# Mutating a nanobody against an NHLP leader peptide family protein

The target is an NHLP leader peptide family natural product from Gammaproteobacteria: MPLHENWQKMSSELHRVIAQAWLEPDFAEKLKKDPKTTITEFTNGDVFFAEGERVEVDATTFSWRIVQAQDNPLEAVTVIPVPPKPADVTTEELKQWAEEDNGEFSRRFKASCC

The starting binder is a 126-residue nanobody (VHH): QVQLQESGGGLVQAGGSLRLSCAASERNFSTYGMGWFRQGPGKEREFAAAISSILGSTYYADSVKGRFTISRDNDKNTVYLQMNSLKPDDTAVYYCAAARYPKGSTLRPPELYNYWGQGTQVTVSS

The two are predicted to dock like this:
């Protein structure tokens, strides 16, 4: 139960981050520049990263992944998926998901955040 | 930093109405959830009402539900508390509070709020 609850909470928070990035261009720019700080602040610390952890945003995928750093094969990079906004999503849907993920995000999108 | 200034308090007879205002000195006002808390004589500070940043969802303590209405005007960087059917038990100092990017919780815990106003006194006489 705790591992599944923590996974669900983390996935739900990352869905909120994606929705906020689709809703607000200034937030999306902050997220690209400094994903660790931006995610930690937006989630009030419910999602956080190790001090030395490298985190990058990728707009070409729906999959969370961990990859080897290109400049250091012994170092891992956590890649957060932030795909392009779908054309059929309304502003009201984005506001709802950014404020609190109600499960509709997962049902509508095959985003693999965890 | 966000500076909050409450106004609109005063003395009113039971059954009367008051409207509190809280002006914020922040251009990013729309990113903040806003709350009203109150502290009566000899009592702990308690939640009264809140309004979320993104959806504008409203939340109320049971003791004020149906009598108080929270609203916001993002163009004026102001949140309001309309208080109707006032009772002597509503006598308190009312504080405005702000939290950046609040989650879709009810916004009730005071520890969610990073910025607080100085308070305005509301006194309801019998």
């Amino acid at each position: 139960m705790p591992l599944h609850e923590n996974w669900q909470k983390m996935s739900s928070e990352l869905h909120r981050v994606i929705a906020q990035a689709w809703l607000e261009p200034d937030f999306a720019e902050k997220l690209k520049k400094d994903p660790k700080t931006t995610i930690t602040e937006f989630t009030n610390g419910d999602v956080f990263f190790a001090e030395g952890e490298r985190v990058e945003v990728d707009a070409t995928t729906f999959s969370w992944r961990i990859v080897q750093a290109q400049d250091n094969p012994l170092e891992a990079v956590t890649v957060i998926p932030v795909p392009p906004k779908p054309a059929d999503v309304t502003t009201e849907e984005l506001k709802q998901w950014a404020e609190e993920d109600n499960g509709e995000f997962s049902r509508r999108f095959k985003a693999s955040c965890c | 930093q966000v500076q909050l200034q409450e106004s609109g308090g005063g003395l009113v007879q039971a059954g009367g109405s008051l409207r509190l205002s809280c002006a914020a000195s922040e251009r990013n006002f729309s990113t903040y959830g806003m709350g009203w808390f109150r502290q009566g004589p000899g009592k702990e500070r308690e939640f009264a009402a809140a309004i979320s940043s993104i959806l504008g969802s409203t939340y109320y303590a049971d003791s004020v539900k149906g009598r108080f209405t929270i609203s916001r005007d993002n163009d004026k960087n102001t949140v309001y508390l309309q208080m109707n059917s006032l009772k002597p038990d509503d006598t308190a100092v009312y504080y405005c509070a702000a939290a950046r990017y609040p989650k879709g919780s009810t916004l009730r815990p005071p520890e969610l709020y990073n910025y607080w106003g100085q308070g305005t006194q509301v006194t309801v006489s019998s």

The site is mostly helical, with some loop residues. The nanobody's CDR2 sits against the target's helical stretch from Lys95 to Glu99, while CDR3 reaches the target's Arg16, Phe42, Asn44 and Asp46. Numbering is sequential along each chain and follows no antibody scheme.

All structures and binding effects here come from a prediction model, with no laboratory measurement behind them. Mutations are always in the binder, and each mutant is built on and compared with the running best, initially the starting design.

## L55Y + K103S

Leu55 in CDR2 packs against the target's Lys95, Gln96 and Glu99, and its backbone hydrogen bonds to Glu99. Lys103 in CDR3 lies along the target's Arg16 and forms a salt bridge with Asp46.

The mutant is a poorer predicted binder, and the model cannot place it reliably. Serine cannot replace the salt bridge and tyrosine may be too bulky, so either mutation could be responsible.

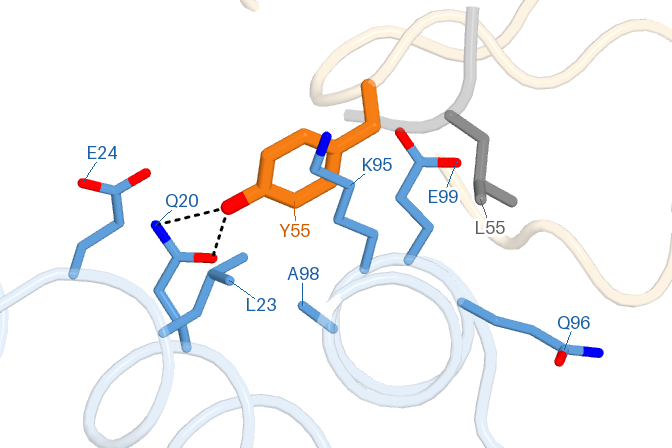
L55Y near the target's Lys95, Gln96 and Glu99, with the old side chain in gray, the new one in orange and target residues in blue. Only one of the repeated predictions is pictured each time, with dashes for its possible hydrogen bonds; a bond that most other predictions lack is treated as absent in the text.

## I54V + Y101L

Ile54 rests on the target's Lys95, Ala98 and Glu99, with a backbone hydrogen bond to Glu99. Tyr101 lies against the target's Phe42, and its backbone bonds to Asn44.

This pair is predicted to weaken binding, and no dependable complex emerges. Both side chains shrink, which plausibly costs packing in both loops.

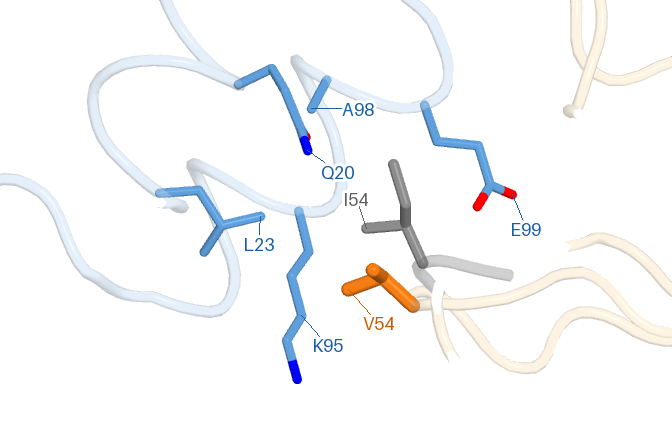
I54V overlaid on the earlier pose, near the target's Lys95, Ala98 and Glu99.

## S52D

Ser52 in CDR2 hydrogen bonds to the target's Glu99.

Aspartate here is disfavored by the calculation, which leaves the binding mode uncertain. The likely problem is that a hydrogen bond donor gives way to a carboxylate, right beside the carboxylate of Glu99.

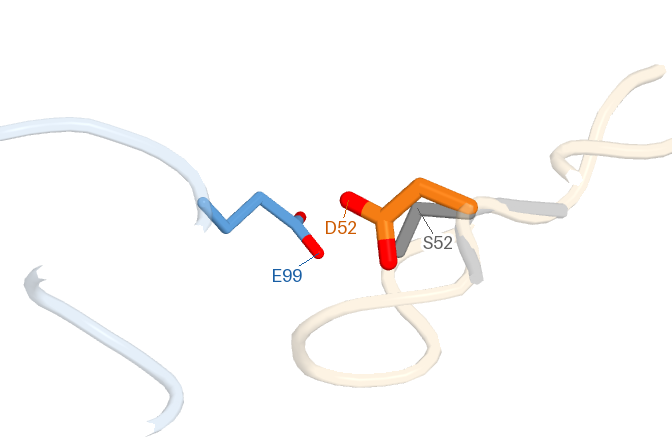
S52D overlaid on the earlier pose, beside the target's Glu99.

## S57G + P102V

Ser57 only grazes the target's Glu99, and Pro102 makes similarly faint contact with the target's Arg16.

The mutant is predicted to bind worse and has no well-defined placement. Such light contacts do not explain that, although adding a glycine and removing a proline could both loosen the loops.

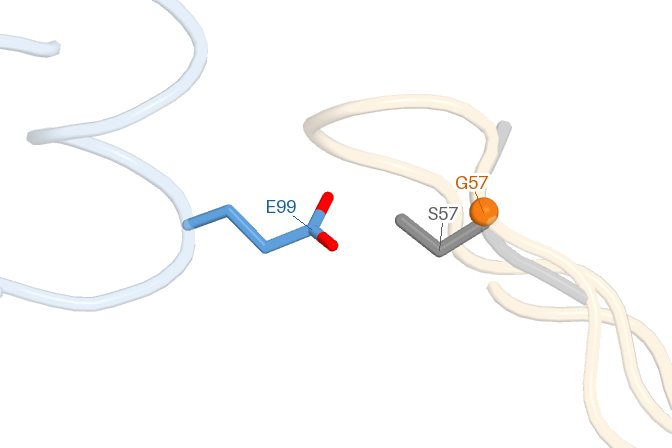
S57G overlaid on the earlier pose, near the target's Glu99.

## L55F

This mutation acts alone on Leu55, which lies across the target's Lys95, Gln96 and Glu99.

Phenylalanine makes a poorer predicted binder, with no trustworthy pose. Greasiness alone seems insufficient here: a rigid ring may fit poorly against the helix, which would also suit the earlier tyrosine result.

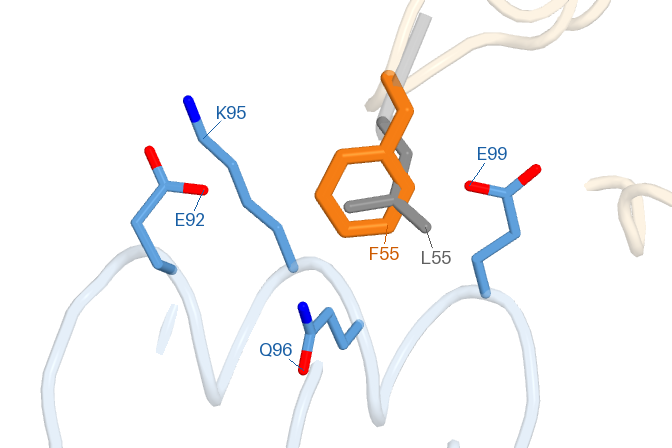
L55F with the target's Glu92, Lys95, Gln96 and Glu99.

## S53W + L55I + Y101I

Ser53 just brushes the target's Glu99. Leu55 packs on the same helix, and Tyr101 contacts the target's Phe42 and Asn44.

The calculation disfavors this combination and finds no convincing arrangement. Tryptophan adds considerable bulk, isoleucine reshapes position 55, and position 101 loses its ring. These effects cannot be separated.

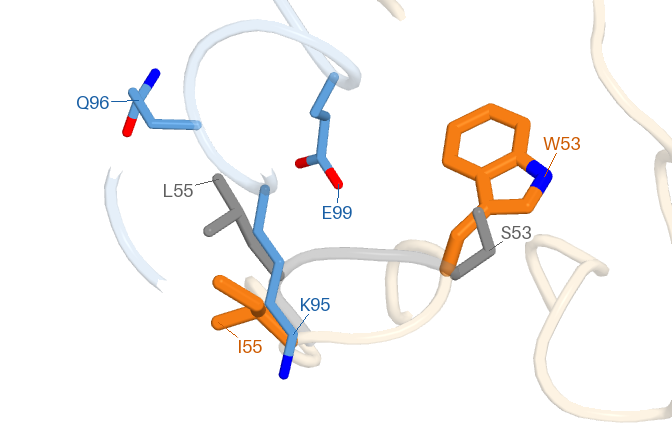
S53W and L55I overlaid on the earlier pose, near the target's Lys95, Gln96 and Glu99.

## S52A + R100K

Ser52 offers its hydroxyl to the target's Glu99, while the binder's Arg100 sits near a like charge, the target's Lys30.

Binding is predicted to weaken, and the docking becomes unreliable. Alanine cannot make the serine's hydrogen bond, and lysine keeps the positive charge, so the mutant probably gives up an attraction without relieving the repulsion.

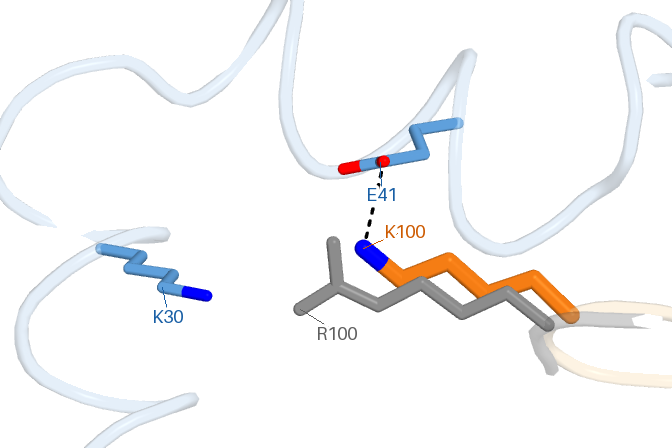
R100K with the target's Lys30 and Glu41.

## I54L + L55V + T106Y

Ile54 and Leu55 together cover the target's Lys95, Gln96, Ala98 and Glu99. Thr106 in CDR3 has no consistent contact with the target.

The mutant is a better predicted binder and becomes the running best, carrying all three mutations forward. Leu54 now packs against the target's Leu23 as well as Lys95, Val55 retains the contacts leucine made, and both keep their backbone bonds to Glu99. Tyr106 finds no steady partner, but the backbone of neighboring Ser105 gains a hydrogen bond to the target's Glu100. A snugger aliphatic fit is a reasonable explanation, though no single mutation can take the credit.

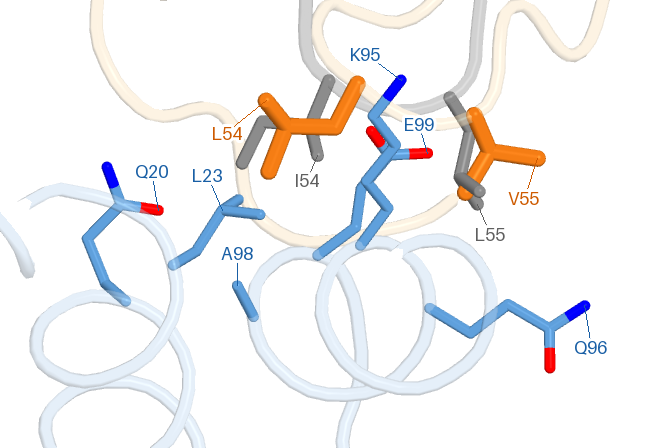
I54L and L55V near the target's Leu23, Lys95, Gln96 and Glu99.

## Y101N + G104F

In the running best, Tyr101 packs against the target's Phe27 and Phe42 and keeps its backbone bond to Asn44. Gly104 forms a backbone-to-backbone hydrogen bond with the target's Glu99.

This mutant is predicted to bind far worse, and the model cannot settle on a complex. Small, polar asparagine is a poor substitute for a ring among phenylalanines, and Phe104 may be ill suited to its acidic surroundings.

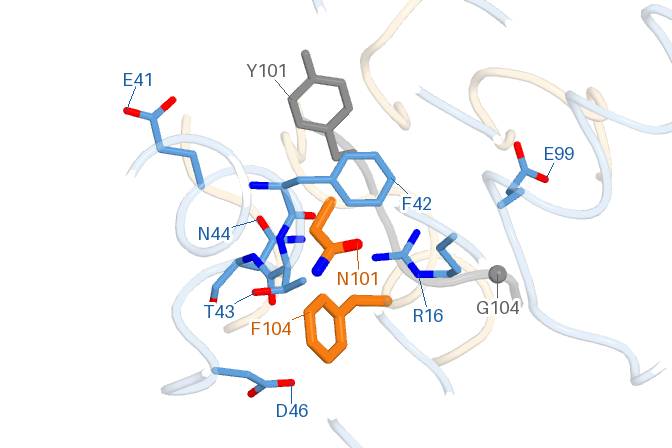
Y101N and G104F overlaid on the earlier pose, near the target's Phe42, Asn44 and Glu99.

## G104R + L112V

Gly104 bonds to the target's Glu99 through its backbone alone. Leu112, later in CDR3, makes no lasting target contact.

The pair is predicted to strengthen binding, and both mutations join the running best. Arg104 keeps the backbone bond and adds a salt bridge to Glu99. It also hydrogen bonds to the side chain and backbone of the target's Gln96 and packs along Gln96, Glu99 and Glu100. A long, positive hydrogen bond donor suits this acidic patch. Val112 stays clear of the target, so arginine is the likelier cause, although it is not tested alone.

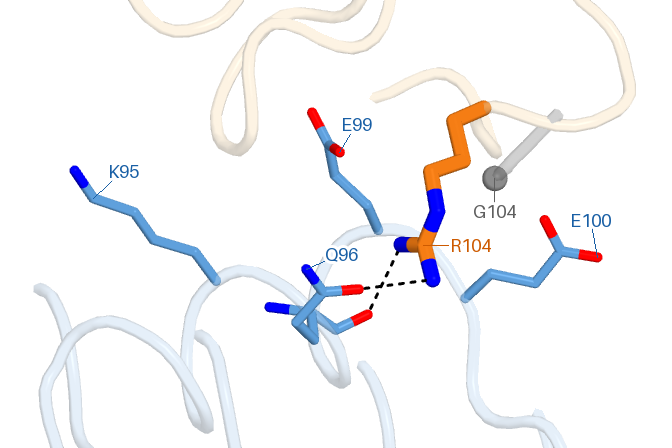
G104R with the target's Lys95, Gln96, Glu99 and Glu100.

## S105T

Ser105 now hydrogen bonds to the target's Glu100 through both its backbone and its hydroxyl.

Threonine gives a poorer predicted binder. It preserves these bonds and even adds packing against Glu100, but the binder's Arg104 loses a hydrogen bond to the target's Gln96. The extra methyl group may nudge the loop, so that a local gain costs a contact next door.

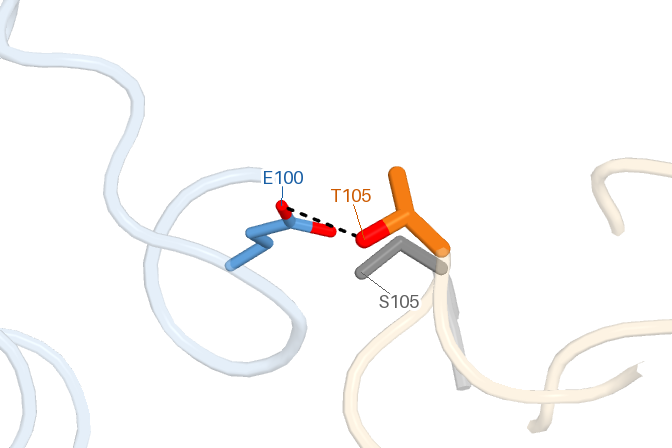
S105T beside the target's Glu100.

## S52Y

Ser52 still hydrogen bonds to the target's Glu99 in the running best.

Tyrosine is strongly disfavored by the calculation, and no credible pose remains. It has a hydroxyl too, but at the far end of a large ring. Together with the aspartate and alanine mutants, this suggests the position needs a donor held close to the backbone.

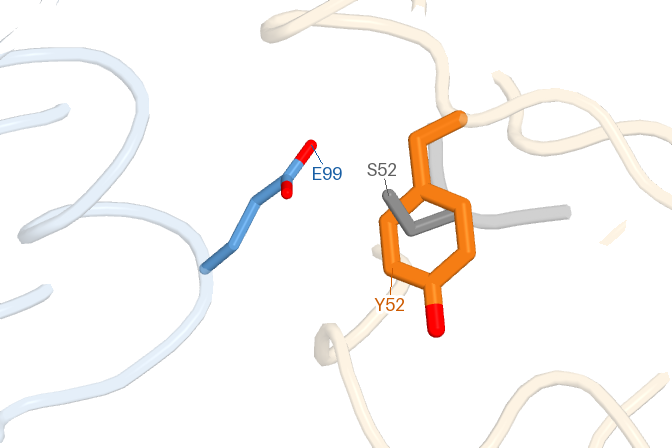
S52Y beside the target's Glu99.

## S52Q + S105Q

These serines hydrogen bond to adjacent target glutamates, Ser52 to Glu99 and Ser105 to Glu100.

Predicted binding is much weaker, and the nanobody's position is unresolved. Glutamine can donate hydrogen bonds, but it is probably too long to reproduce serine's geometry at one or both sites.

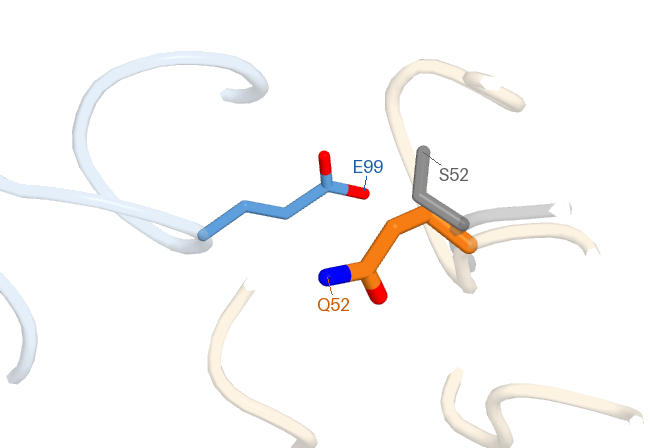
S52Q beside the target's Glu99.

## S53D + P102L + R104K

Ser53 now hydrogen bonds to the target's Glu99 through its backbone and side chain. Pro102 lightly touches the target's Arg16, Asn44 and Glu99, while Arg104 engages Gln96, Glu99 and Glu100.

The result is a far poorer predicted binder with no reliable docking. Asp53 may repel Glu99, leucine lacks proline's backbone restraint, and lysine keeps arginine's charge without its broad hydrogen bonding group. Any of these could contribute.

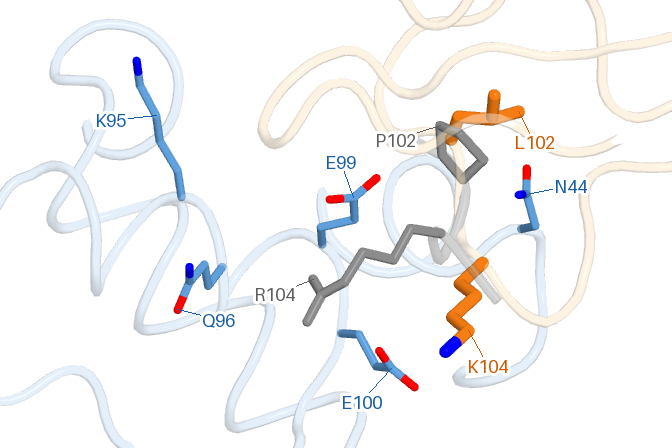
P102L and R104K near the target's Asn44, Gln96, Glu99 and Glu100.

## S52V + Y101I

Ser52 bonds to the target's Glu99, and Tyr101 contacts the target's Phe42 and Asn44.

The calculation heavily disfavors the pair and yields no clear binding mode. Valine is fairly small but has no hydroxyl, and isoleucine is hydrophobic but has no flat aromatic face, so each probably removes something useful.

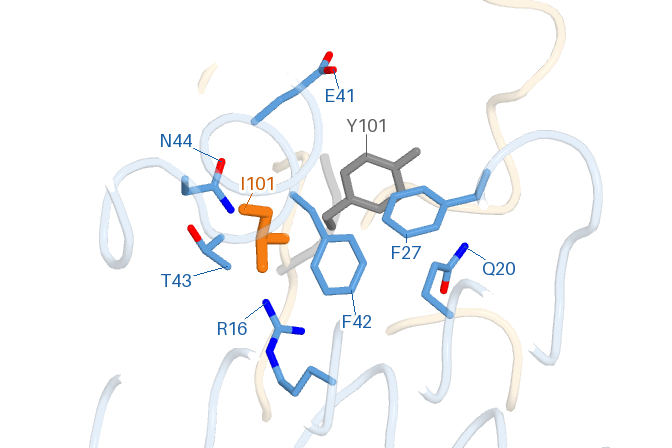
Y101I overlaid on the earlier pose, near the target's Phe27, Phe42 and Asn44.

## Y101R + K103R

Tyr101 rests on the target's Phe42, with its backbone bonded to Asn44. Lys103 now forms salt bridges with the target's Glu13 and Asp46 while lying along Arg16.

The mutant is predicted to bind much worse, and its placement is doubtful. Arg101 brings charge to an aromatic contact, near the target's own Arg16. Arg103 conserves charge but may not fit as lysine does, and this mutant cannot tell those explanations apart.

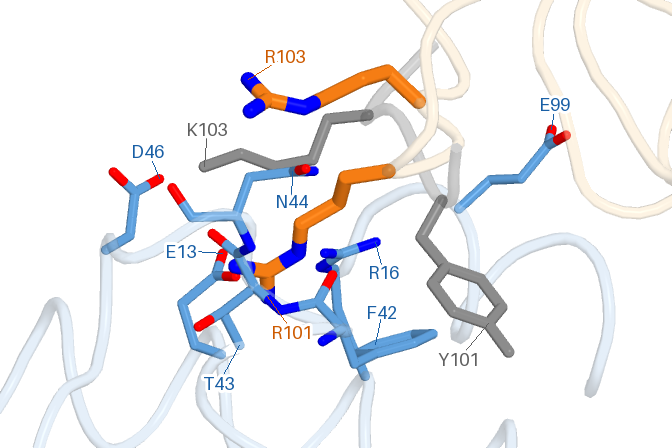
Y101R and K103R overlaid on the earlier pose, near the target's Glu13, Arg16, Phe42 and Asp46.

## S53H

Ser53 uses both its backbone and its hydroxyl to bond to the target's Glu99.

Histidine is favored by the calculation and enters the running best. His53 keeps the backbone bond and packs against Glu99 in place of the hydroxyl's hydrogen bond. Elsewhere, the binder's Tyr101 loses its backbone bond to the target's Asn44. The added packing may outweigh these losses, though the contacts alone do not establish that. A modest polar ring could fit here without tryptophan's bulk or aspartate's negative charge.

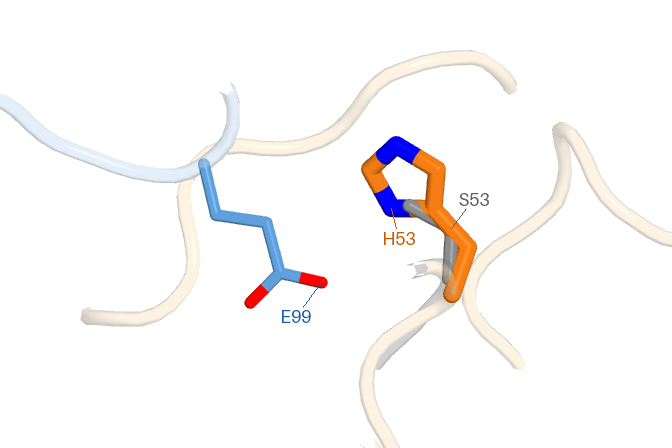
S53H beside the target's Glu99.

## L54R + K103L + R104F

Leu54 packs against the target's Leu23, Lys95 and Glu99. Lys103 pairs with the target's Glu13 and Asp46, and Arg104 bonds to Gln96 and Glu99.

This set is predicted to weaken binding greatly, leaving no believable complex. Neither hydrophobic replacement in CDR3 can form a salt bridge, and Arg54 puts a positive charge beside Leu23 and Lys95. All three look like chemical mismatches, but their shares are unknown.

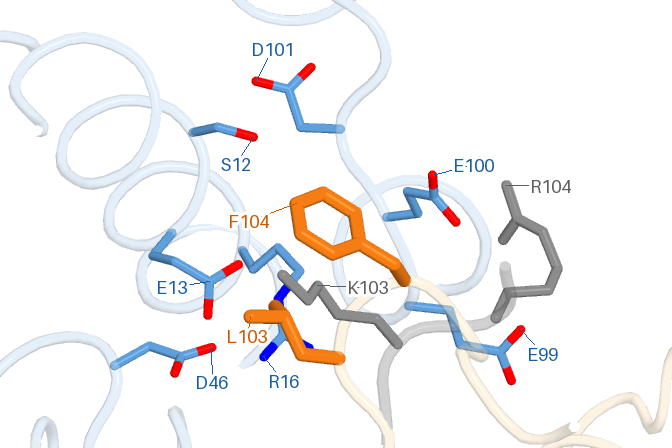
K103L and R104F overlaid on the earlier pose, near the target's Glu13, Arg16, Asp46, Glu99 and Glu100.

## S52R + P102L

Ser52 retains its hydrogen bond to the target's Glu99, and Pro102 only skims Arg16 and Glu99.

The mutant is a much poorer predicted binder that the model cannot position with assurance. Arginine complements glutamate in charge, but probably lacks room at position 52. Losing the proline may also disturb CDR3.

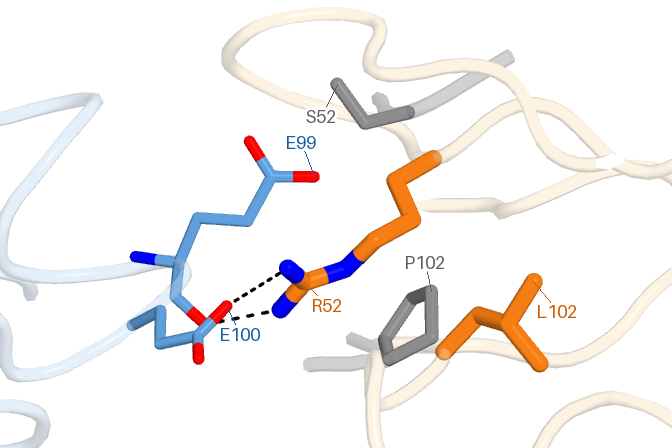
S52R and P102L near the target's Glu99 and Glu100.

## The resulting design

The best design overall carries S53H + I54L + L55V + G104R + T106Y + L112V: QVQLQESGGGLVQAGGSLRLSCAASERNFSTYGMGWFRQGPGKEREFAAAISHLVGSTYYADSVKGRFTISRDNDKNTVYLQMNSLKPDDTAVYYCAAARYPKRSYLRPPEVYNYWGQGTQVTVSS

It is predicted to bind far better than the starting nanobody, although confidence in the modelled interface is only moderate.

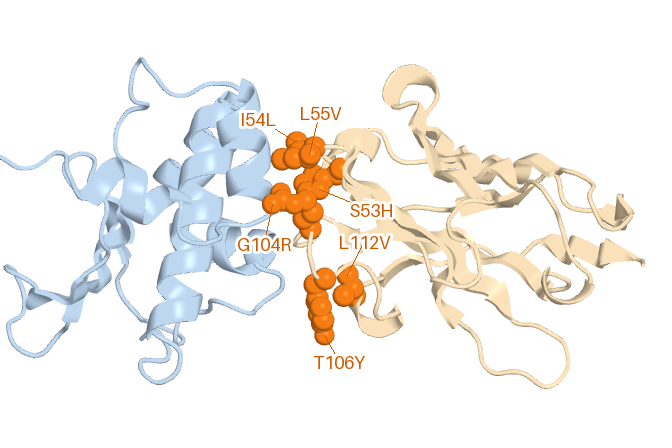
The whole final complex, with the target in pale blue, the binder in pale orange and side chains that differ from the start as orange spheres.

## What this target wants from a binder

The predictions favor a binder built around the target's Glu99. The binder's Ser52 bonds to it with a short hydroxyl side chain, and the backbones of His53, Leu54 and Val55 add further hydrogen bonds. Every mutant that replaces Ser52 is disfavored. Histidine is preferred over serine at 53, and the favored aliphatic pair at 54 and 55 is leucine, reaching the target's Leu23, and valine, resting on Lys95 and Gln96.

In CDR3, the calculations favor Tyr101 against the target's Gln20 and Phe42, Lys103 bridging Glu13 and Asp46, Arg104 engaging Gln96 and Glu99, and Ser105 bonding to Glu100. Pro102 also seems worth keeping, perhaps for loop shape. Positions 101 to 104 are only ever changed alongside others, so those preferences are less certain, and Tyr106 and Val112 have no demonstrated role.

The predictions argue against acidic side chains beside Glu99, anything bulky at 52, aromatic rings at 55 and even an extra methyl at 105. They also discourage giving up the ring at 101 or the positive charges at 103 and 104.